The target is a DinB-like domain-containing protein.

Target sequence: MSLHSKTLADSLQQLYNGDPWISVNFHDHLSRMNATQATKRLGDSHCVWELINHLIYWHQEVMRYLNNERLQQDGDLPDFYLPENHGEENWQASLHRFKHSCEEMLAVIRDYPEERLYEAVPGTEQAVIYYLQGVIEHAAYHLGQIVLLHKYSEVAQ

Starting minibinder sequence: GNEEREEEVQKALRRFNKKAEKIYRKYVAKGKDIDSVWIVFGKMWDGFEEFLEEYQDNPDITLDDLEKALEKEIKKIDEALQ

A model of the two together, with the target as the first chain:
Amino acid sequence: MSLHSKTLADSLQQLYNGDPWISVNFHDHLSRMNATQATKRLGDSHCVWELINHLIYWHQEVMRYLNNERLQQDGDLPDFYLPENHGEENWQASLHRFKHSCEEMLAVIRDYPEERLYEAVPGTEQAVIYYLQGVIEHAAYHLGQIVLLHKYSEVAQ
Amino acid sequence: GNEEREEEVQKALRRFNKKAEKIYRKYVAKGKDIDSVWIVFGKMWDGFEEFLEEYQDNPDITLDDLEKALEKEIKKIDEALQ
Repeated sequence: MSLHSKTLADSLQQLYNGDPWISVNFHDHLSRMNATQATKRLGDSHCVWELINHLIYWHQEVMRYLNNERLQQDGDLPDFYLPENHGEENWQASLHRFKHSCEEMLAVIRDYPEERLYEAVPGTEQAVIYYLQGVIEHAAYHLGQIVLLHKYSEVAQ
Repeated sequence: GNEEREEEVQKALRRFNKKAEKIYRKYVAKGKDIDSVWIVFGKMWDGFEEFLEEYQDNPDITLDDLEKALEKEIKKIDEALQ
């Protein structure tokens, strides 16, 4: 039974669309934003649109590190990708892509074998659990930025 | 019960996602714009999720109906991207 993997996945799921200890989640904020709000910046910061694509990028990179068989595939996003077309339809498409990416990441973590959590990831000095915990930390960090940018985007209108 | 239907919903969603990913890579490799492809997927995900809600709430909708709906949505994605 994989108790640590399931606990990590549950924690990350709360950040995506549930009720985490920090009391905010991605879904509540992202679903209330439109494309114009998603392009707002505080100074030279990234915008929310770039941040969700950055999260997708690192989900892909972590899965590559964990599987040691990552293939560079046509259509993989570059880091901090921002479409040239800022239309609402593209924003909704990006939200669907983010939801899909979150579901993939959760599945990988939830099903990860407990007995392999402390094995070194090939090509690194870090154990698997380092990367799984890293996904959670990374999500919480950028969720804080997204919450701030969302609130800014509503006032700055 | 409802747990069994929810399990079938999750299995169908995983199969849908896997098939959609193959179609995504196929059309991007042919030169389709990644944003345009994801617009099509978003619309089809919304449609399929609406069906999944009906499946979960309506016992008259069978597992065979669910599998037919999945294949129909996958076909619509492929046709929309041609």

All structures and binding outcomes described here were computed, and none was measured in an experiment.

In the first step, E49M, placed in the second helix of the starting design, left predicted binding where it was. E49 had formed a salt bridge with target K99, whereas the neutral methionine found no steady partner. The ion pair therefore seemed dispensable, and the mutation was not kept.

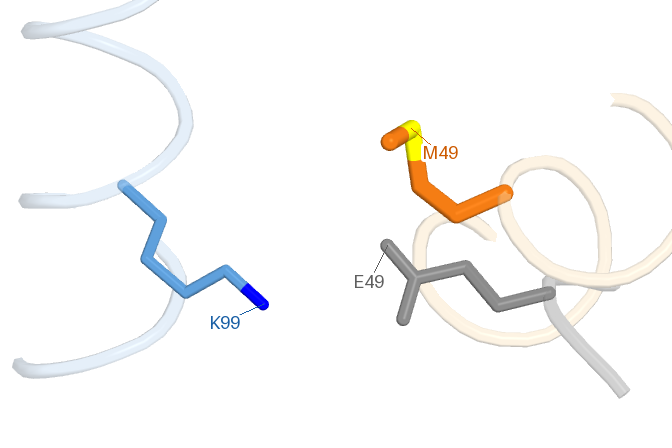
E49M is shown near target K99, with the old side chain in gray, the new one in orange and the target's residues in blue. These views use one predicted model apiece and draw its polar contacts as dashes; the text goes by what most predictions agree on, which may be fewer bonds.

For the D35E/E49A variant, predicted binding deteriorated, and the pair was dropped. On the binder's second helix, D35 had hydrogen-bonded to Y81 and rested against Y81 and P83 in a target loop. The variant could not be placed reliably, so its contacts were unknown. Since E49 had already proved replaceable, the longer acid at position 35 was the likelier cause, though it was not tested alone.

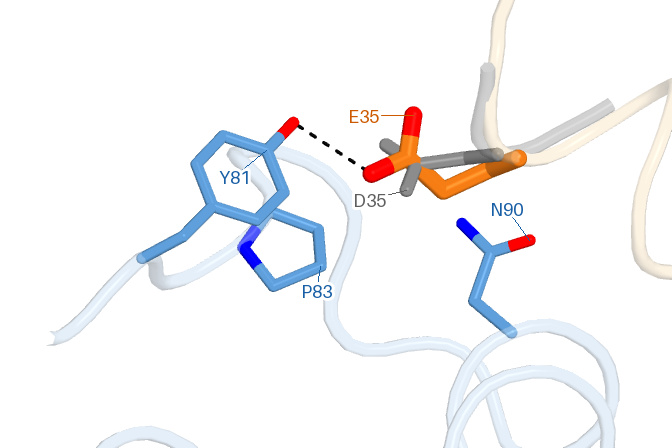
D35E is shown with target Y81, P83 and N90.

Introducing I39R/D46S gave a steep decline in predicted binding. Both positions lay on the second helix, where I39 had packed against target E89, N90 and A93, and D46 had hydrogen-bonded to target H96. No dependable binding geometry emerged for the discarded variant. A long cation replacing a compact hydrophobe and a shortened hydrogen-bonding side chain were both plausible culprits.

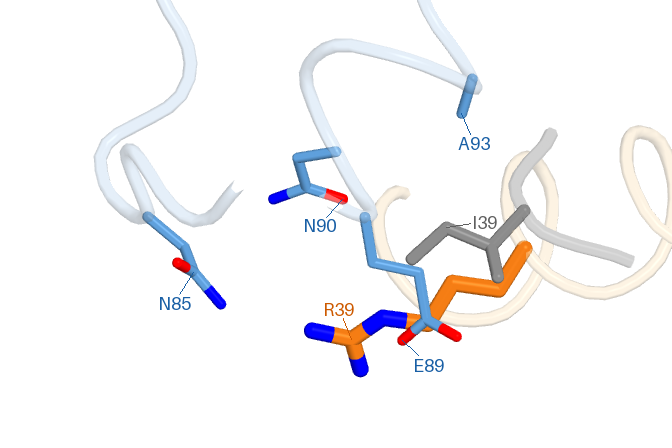
I39R is shown with target N85, E89, N90 and A93, the variant overlaid on the earlier design's pose.

With the starting design as the baseline, N17H raised predicted affinity. N17, on the first helix, had only rested against target H100. The histidine hydrogen-bonded to H100 and packed against both it and target E103, while binder W38 gained contact with target H96. An imidazole offers a flat face together with hydrogen-bonding nitrogens, a combination that probably suited this polar helical surface. The variant became the best design so far.

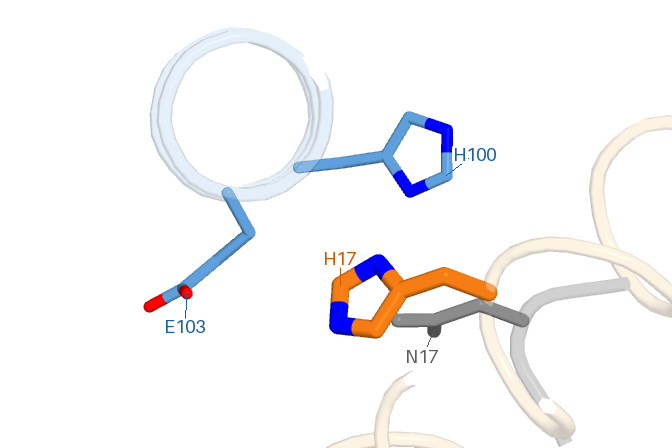
N17H is shown with target H100 and E103.

I34L, placed in the best design so far, left modelled binding essentially unchanged and was not retained. This second-helix side chain exchanged contact with target G75 for contact with Y81, suggesting that either isomer could find a resting place against the target's loop.

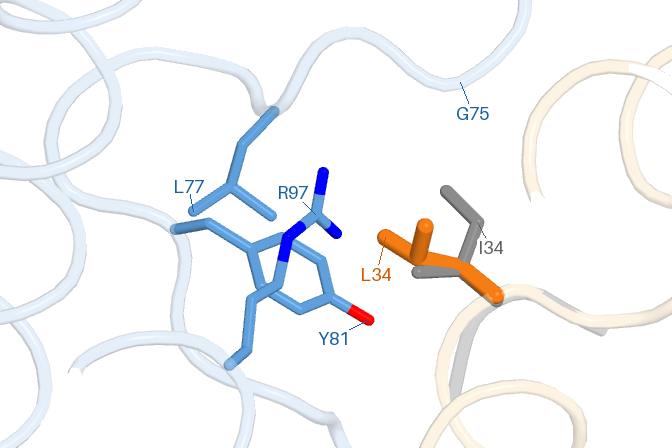
I34L is shown with target G75, L77, Y81 and R97.

For H17Y/R25K, both on the first helix, predicted binding deteriorated sharply. Tyrosine preserved the packing against target H100 and E103 but lost the hydrogen bond to H100. R25 had formed a salt bridge with target D76 and hydrogen bonds to Q73 and the backbone of D74; lysine, despite its equal charge, held none of these. The loss could not be divided between the mutations, and neither was kept.

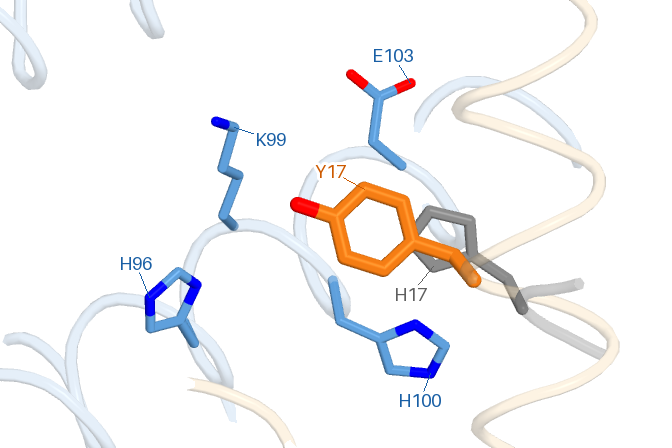
H17Y is shown with target H96, K99, H100 and E103.

Introducing A29E produced no appreciable shift in predicted binding. A29, on the first helix, had touched target D74, and glutamate brought a like charge close to it. Water may have screened the repulsion. The design retained alanine.

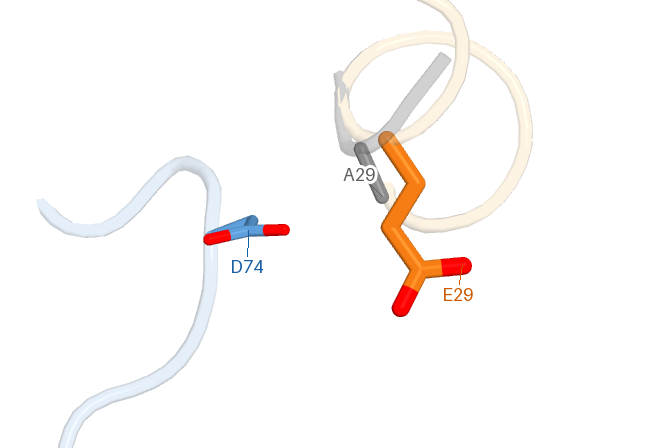
A29E is shown with target D74.

Relative to the best design so far, R25F/A29V greatly lowered predicted affinity and was set aside. These mutations put bulkier or more hydrophobic groups opposite the target's acidic loop, where R25 had engaged Q73, D74 and D76, and A29 had touched D74. A poor match to that polar surface was conceivable, but the variant's placement was too uncertain to show it.

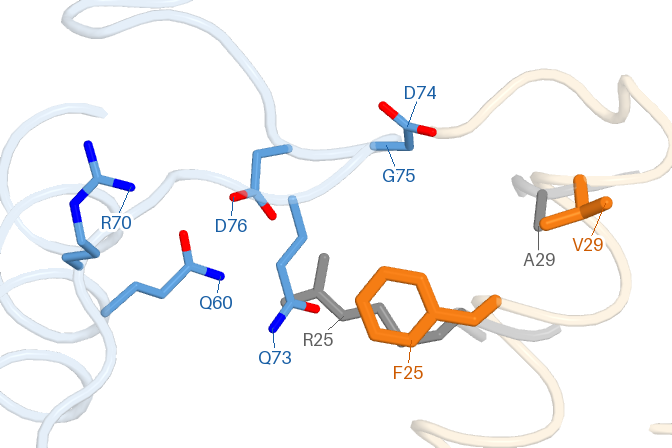
R25F/A29V is shown with target Q60, R70, Q73, D74, G75 and D76.

R14W/W38F, placed in the best design so far, shifted predicted binding very unfavorably. On the first helix, W14 reached target E104, A107 and V108, where arginine had made no lasting contact. On the second, W38 had lain against target H96, R97 and H100, but the smaller phenylalanine met only R97 and L77. Binder Y24 also lost its hydrogen bond to target R97. The broad indole may have organized this region, although W14 could have contributed to the loss. Both original residues stayed.

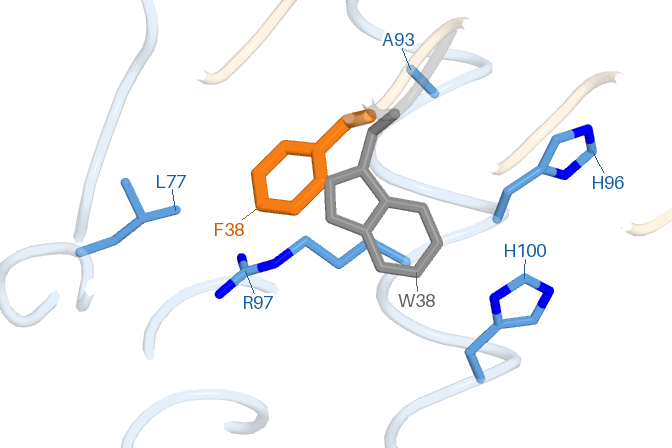
W38F is shown with target L77, A93, H96, R97 and H100.

For the E21Q/R25V variant, modelled binding deteriorated severely, and it was not carried forward. E21, on the first helix, had hydrogen-bonded to target H100 despite lying near the like-charged E104. Glutamine only grazed target H100 and Q73, and V25 lost hold of the target loop. Relieving the charge repulsion apparently did not make up for the combined changes.

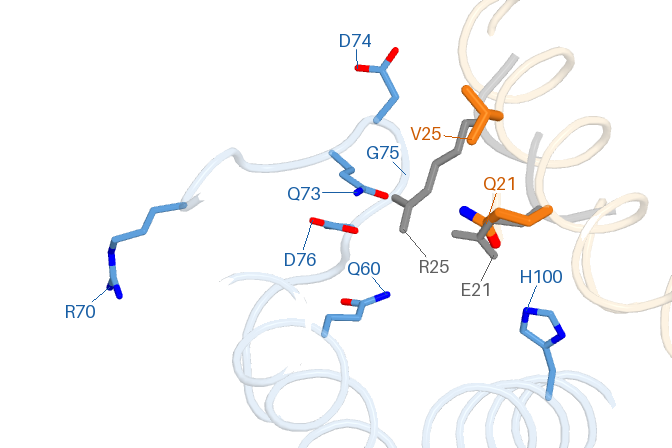
R25V/E21Q is shown with target Q60, R70, Q73, D74, G75, D76 and H100.

Introducing Q10F/L13N gave an improvement in predicted binding. Neither of the original first-helix residues had engaged the target steadily. F10 now packed against target R110, whose flat guanidinium group and aliphatic stem can both suit an aromatic ring, and N13 hydrogen-bonded to target E103. The pair probably helped by extending the interface along the target helix, though the share of each was unknown. Both joined N17H in the best design so far.

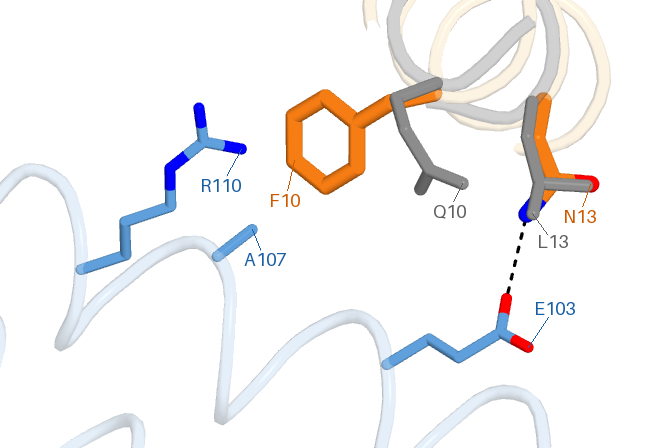
Q10F/L13N is shown with target E103, A107 and R110.

Against this new baseline, I34Q/E49F kept predicted affinity about level and was not adopted. Binder position 34 traded packing against target G75 and L77 for a hydrogen bond to R97. F49 gave up the salt bridge and merely brushed target K99. The result agreed with the earlier tolerance at both positions.

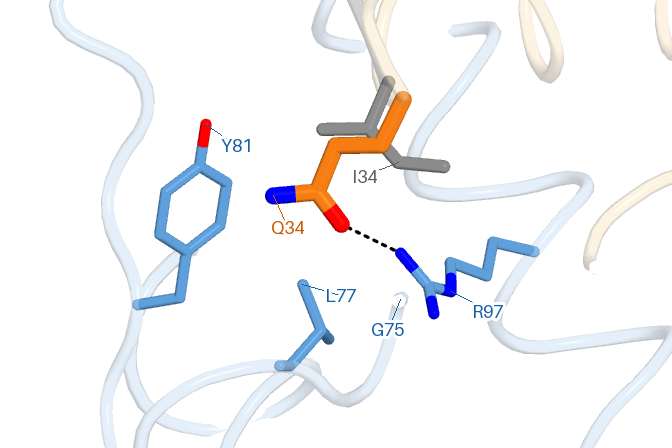
I34Q is shown with target G75, L77, Y81 and R97.

D35V, placed in the best design so far, shifted predicted binding unfavorably. Valine kept contact with target N90 but lost the hydrogen bond to Y81 and the packing against Y81 and P83. Taken with the earlier glutamate variant, this suggested that both the polarity and the short reach of aspartate mattered. D35 was retained.

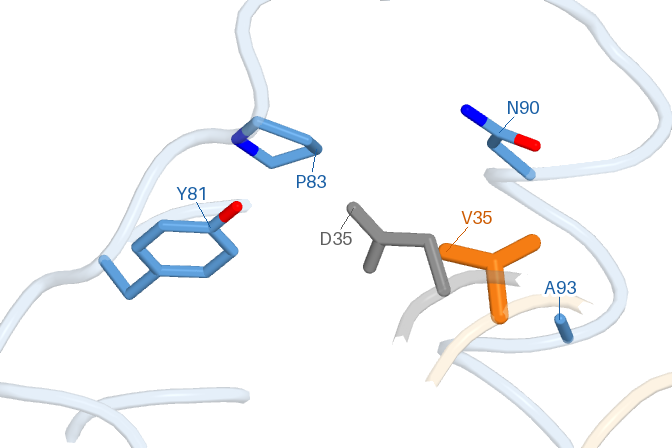
D35V is shown with target Y81, P83, N90 and A93.

For I39Y/G42S, both on the second helix, computed binding deteriorated. Y39 added target A93 to the existing contact with E89, while S42 packed against target H96 in place of the backbone hydrogen bond made by glycine. The larger side chains may have hindered the close approach of the helices, but neither was examined alone, and neither was kept.

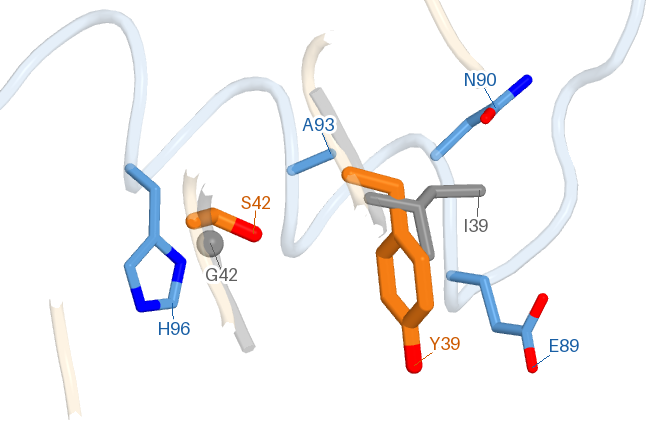
I39Y/G42S is shown with target E89, N90, A93 and H96.

Introducing A29R brought no real shift in predicted binding, even though arginine kept the contact with target D74 and added a salt bridge. With either charge making little difference here, the site was probably too exposed for an ion pair to count for much. Alanine again remained.

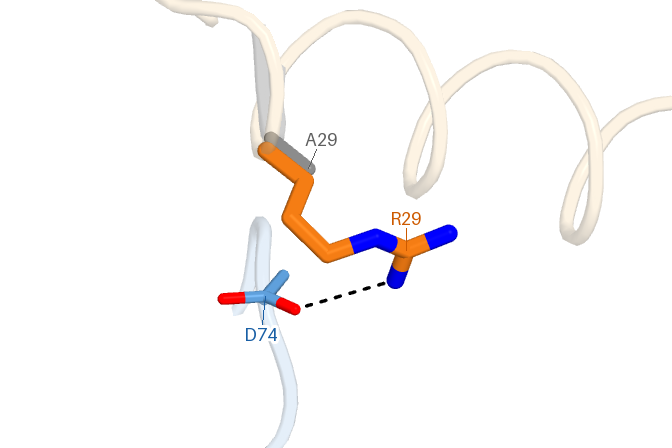
A29R is shown with target D74.

With the best design so far as the baseline, R25A left predicted affinity about the same and was not kept. Alanine touched target Q73 but gave up the hydrogen bonds and the salt bridge to D76, along with an unfavorable approach to target R70. Arginine's network was thus not essential in this design. The earlier losses with lysine, phenylalanine and valine might have reflected their partner mutations, their greater bulk than alanine, or the absence of F10 and N13 at that stage.

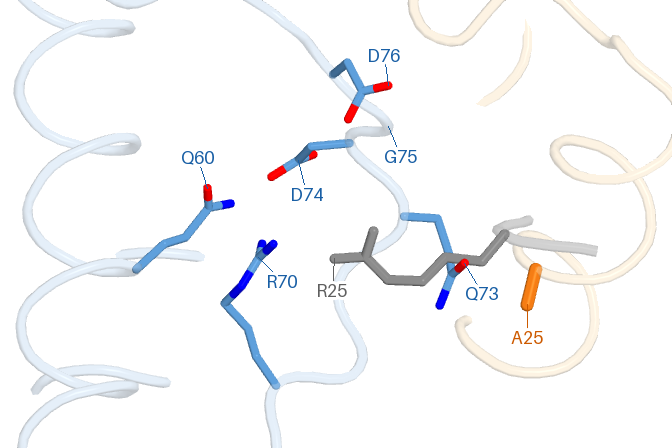
R25A is shown with target Q60, R70, Q73, D74, G75 and D76.

M44Y/W45M, placed in the second helix of the best design so far, shifted predicted binding favorably, and both mutations were carried forward. Position 44 had no steady target contact before or after. M45 preserved tryptophan's packing against target H96, K99 and H100 but no longer reached E103, which binder H17 now touched. Binder F10 and E21 also gained packing against target D111 and E104, respectively. Flexible methionine may have let the first helix settle closer, although an indirect effect of Y44 could not be excluded.

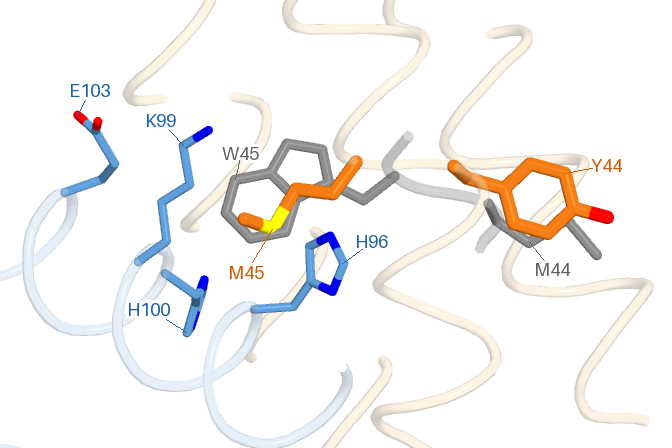
W45M/M44Y is shown with target H96, K99, H100 and E103.

For the E21Y variant, predicted binding deteriorated, so glutamate stayed. Tyrosine rested against target H100 but lost the hydrogen bond to it and the packing against E104, and binder Y24 lost its hydrogen bond to target R97. As with the glutamine variant, the bond to H100 appeared to be worth more than relief from the neighboring negative charge.

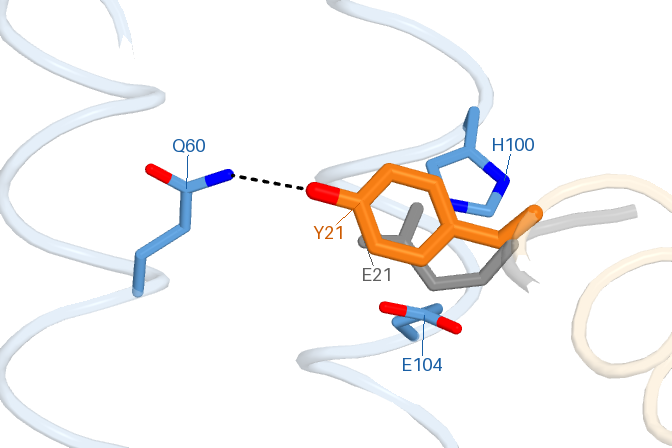
E21Y is shown with target Q60, H100 and E104.

The best design overall carried Q10F/L13N/N17H/M44Y/W45M. It was predicted to bind far better than the starting design, with a confidently modelled interface.

Final sequence: GNEEREEEVFKANRRFHKKAEKIYRKYVAKGKDIDSVWIVFGKYMDGFEEFLEEYQDNPDITLDDLEKALEKEIKKIDEALQ

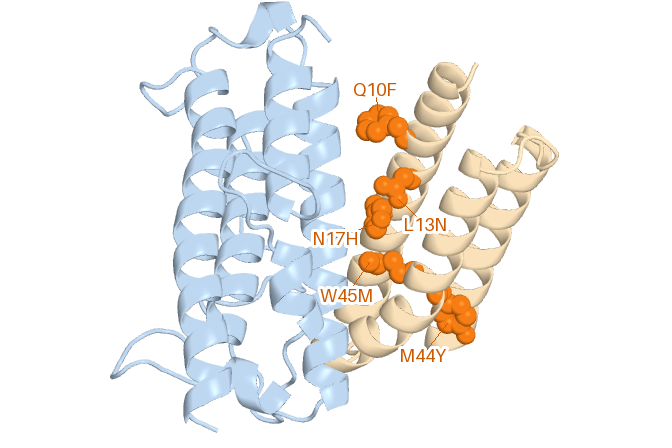
The final complex is shown with the target in pale blue, the binder in pale orange and the side chains that differ from the start as orange spheres.

For this target, the predictions favor a binder centered on the helix bearing H96, R97 and H100. Histidine at binder position 17 and glutamate at 21 suit H100 as hydrogen-bond partners, while an aromatic ring at 10 and a small amide at 13, tested together, extend contact to target R110 and E103. The favored second helix has a broad tryptophan at 38, a flexible methionine at 45 accompanied by Y44, and a short aspartate at 35 for target Y81. Binder Y24, never varied, links target R97 to the loop at G75.

The predictions argue against valine at 35 and tyrosine at 21. Less directly, because the evidence came from paired mutations, they discourage shrinking W38 or D46, enlarging I39 or G42, and placing tyrosine at 17 or lysine, valine or phenylalanine at 25. Binder positions 29, 34 and 49 allow more freedom, and salt bridges to target D74, D76 or K99 offer little predicted gain on their own.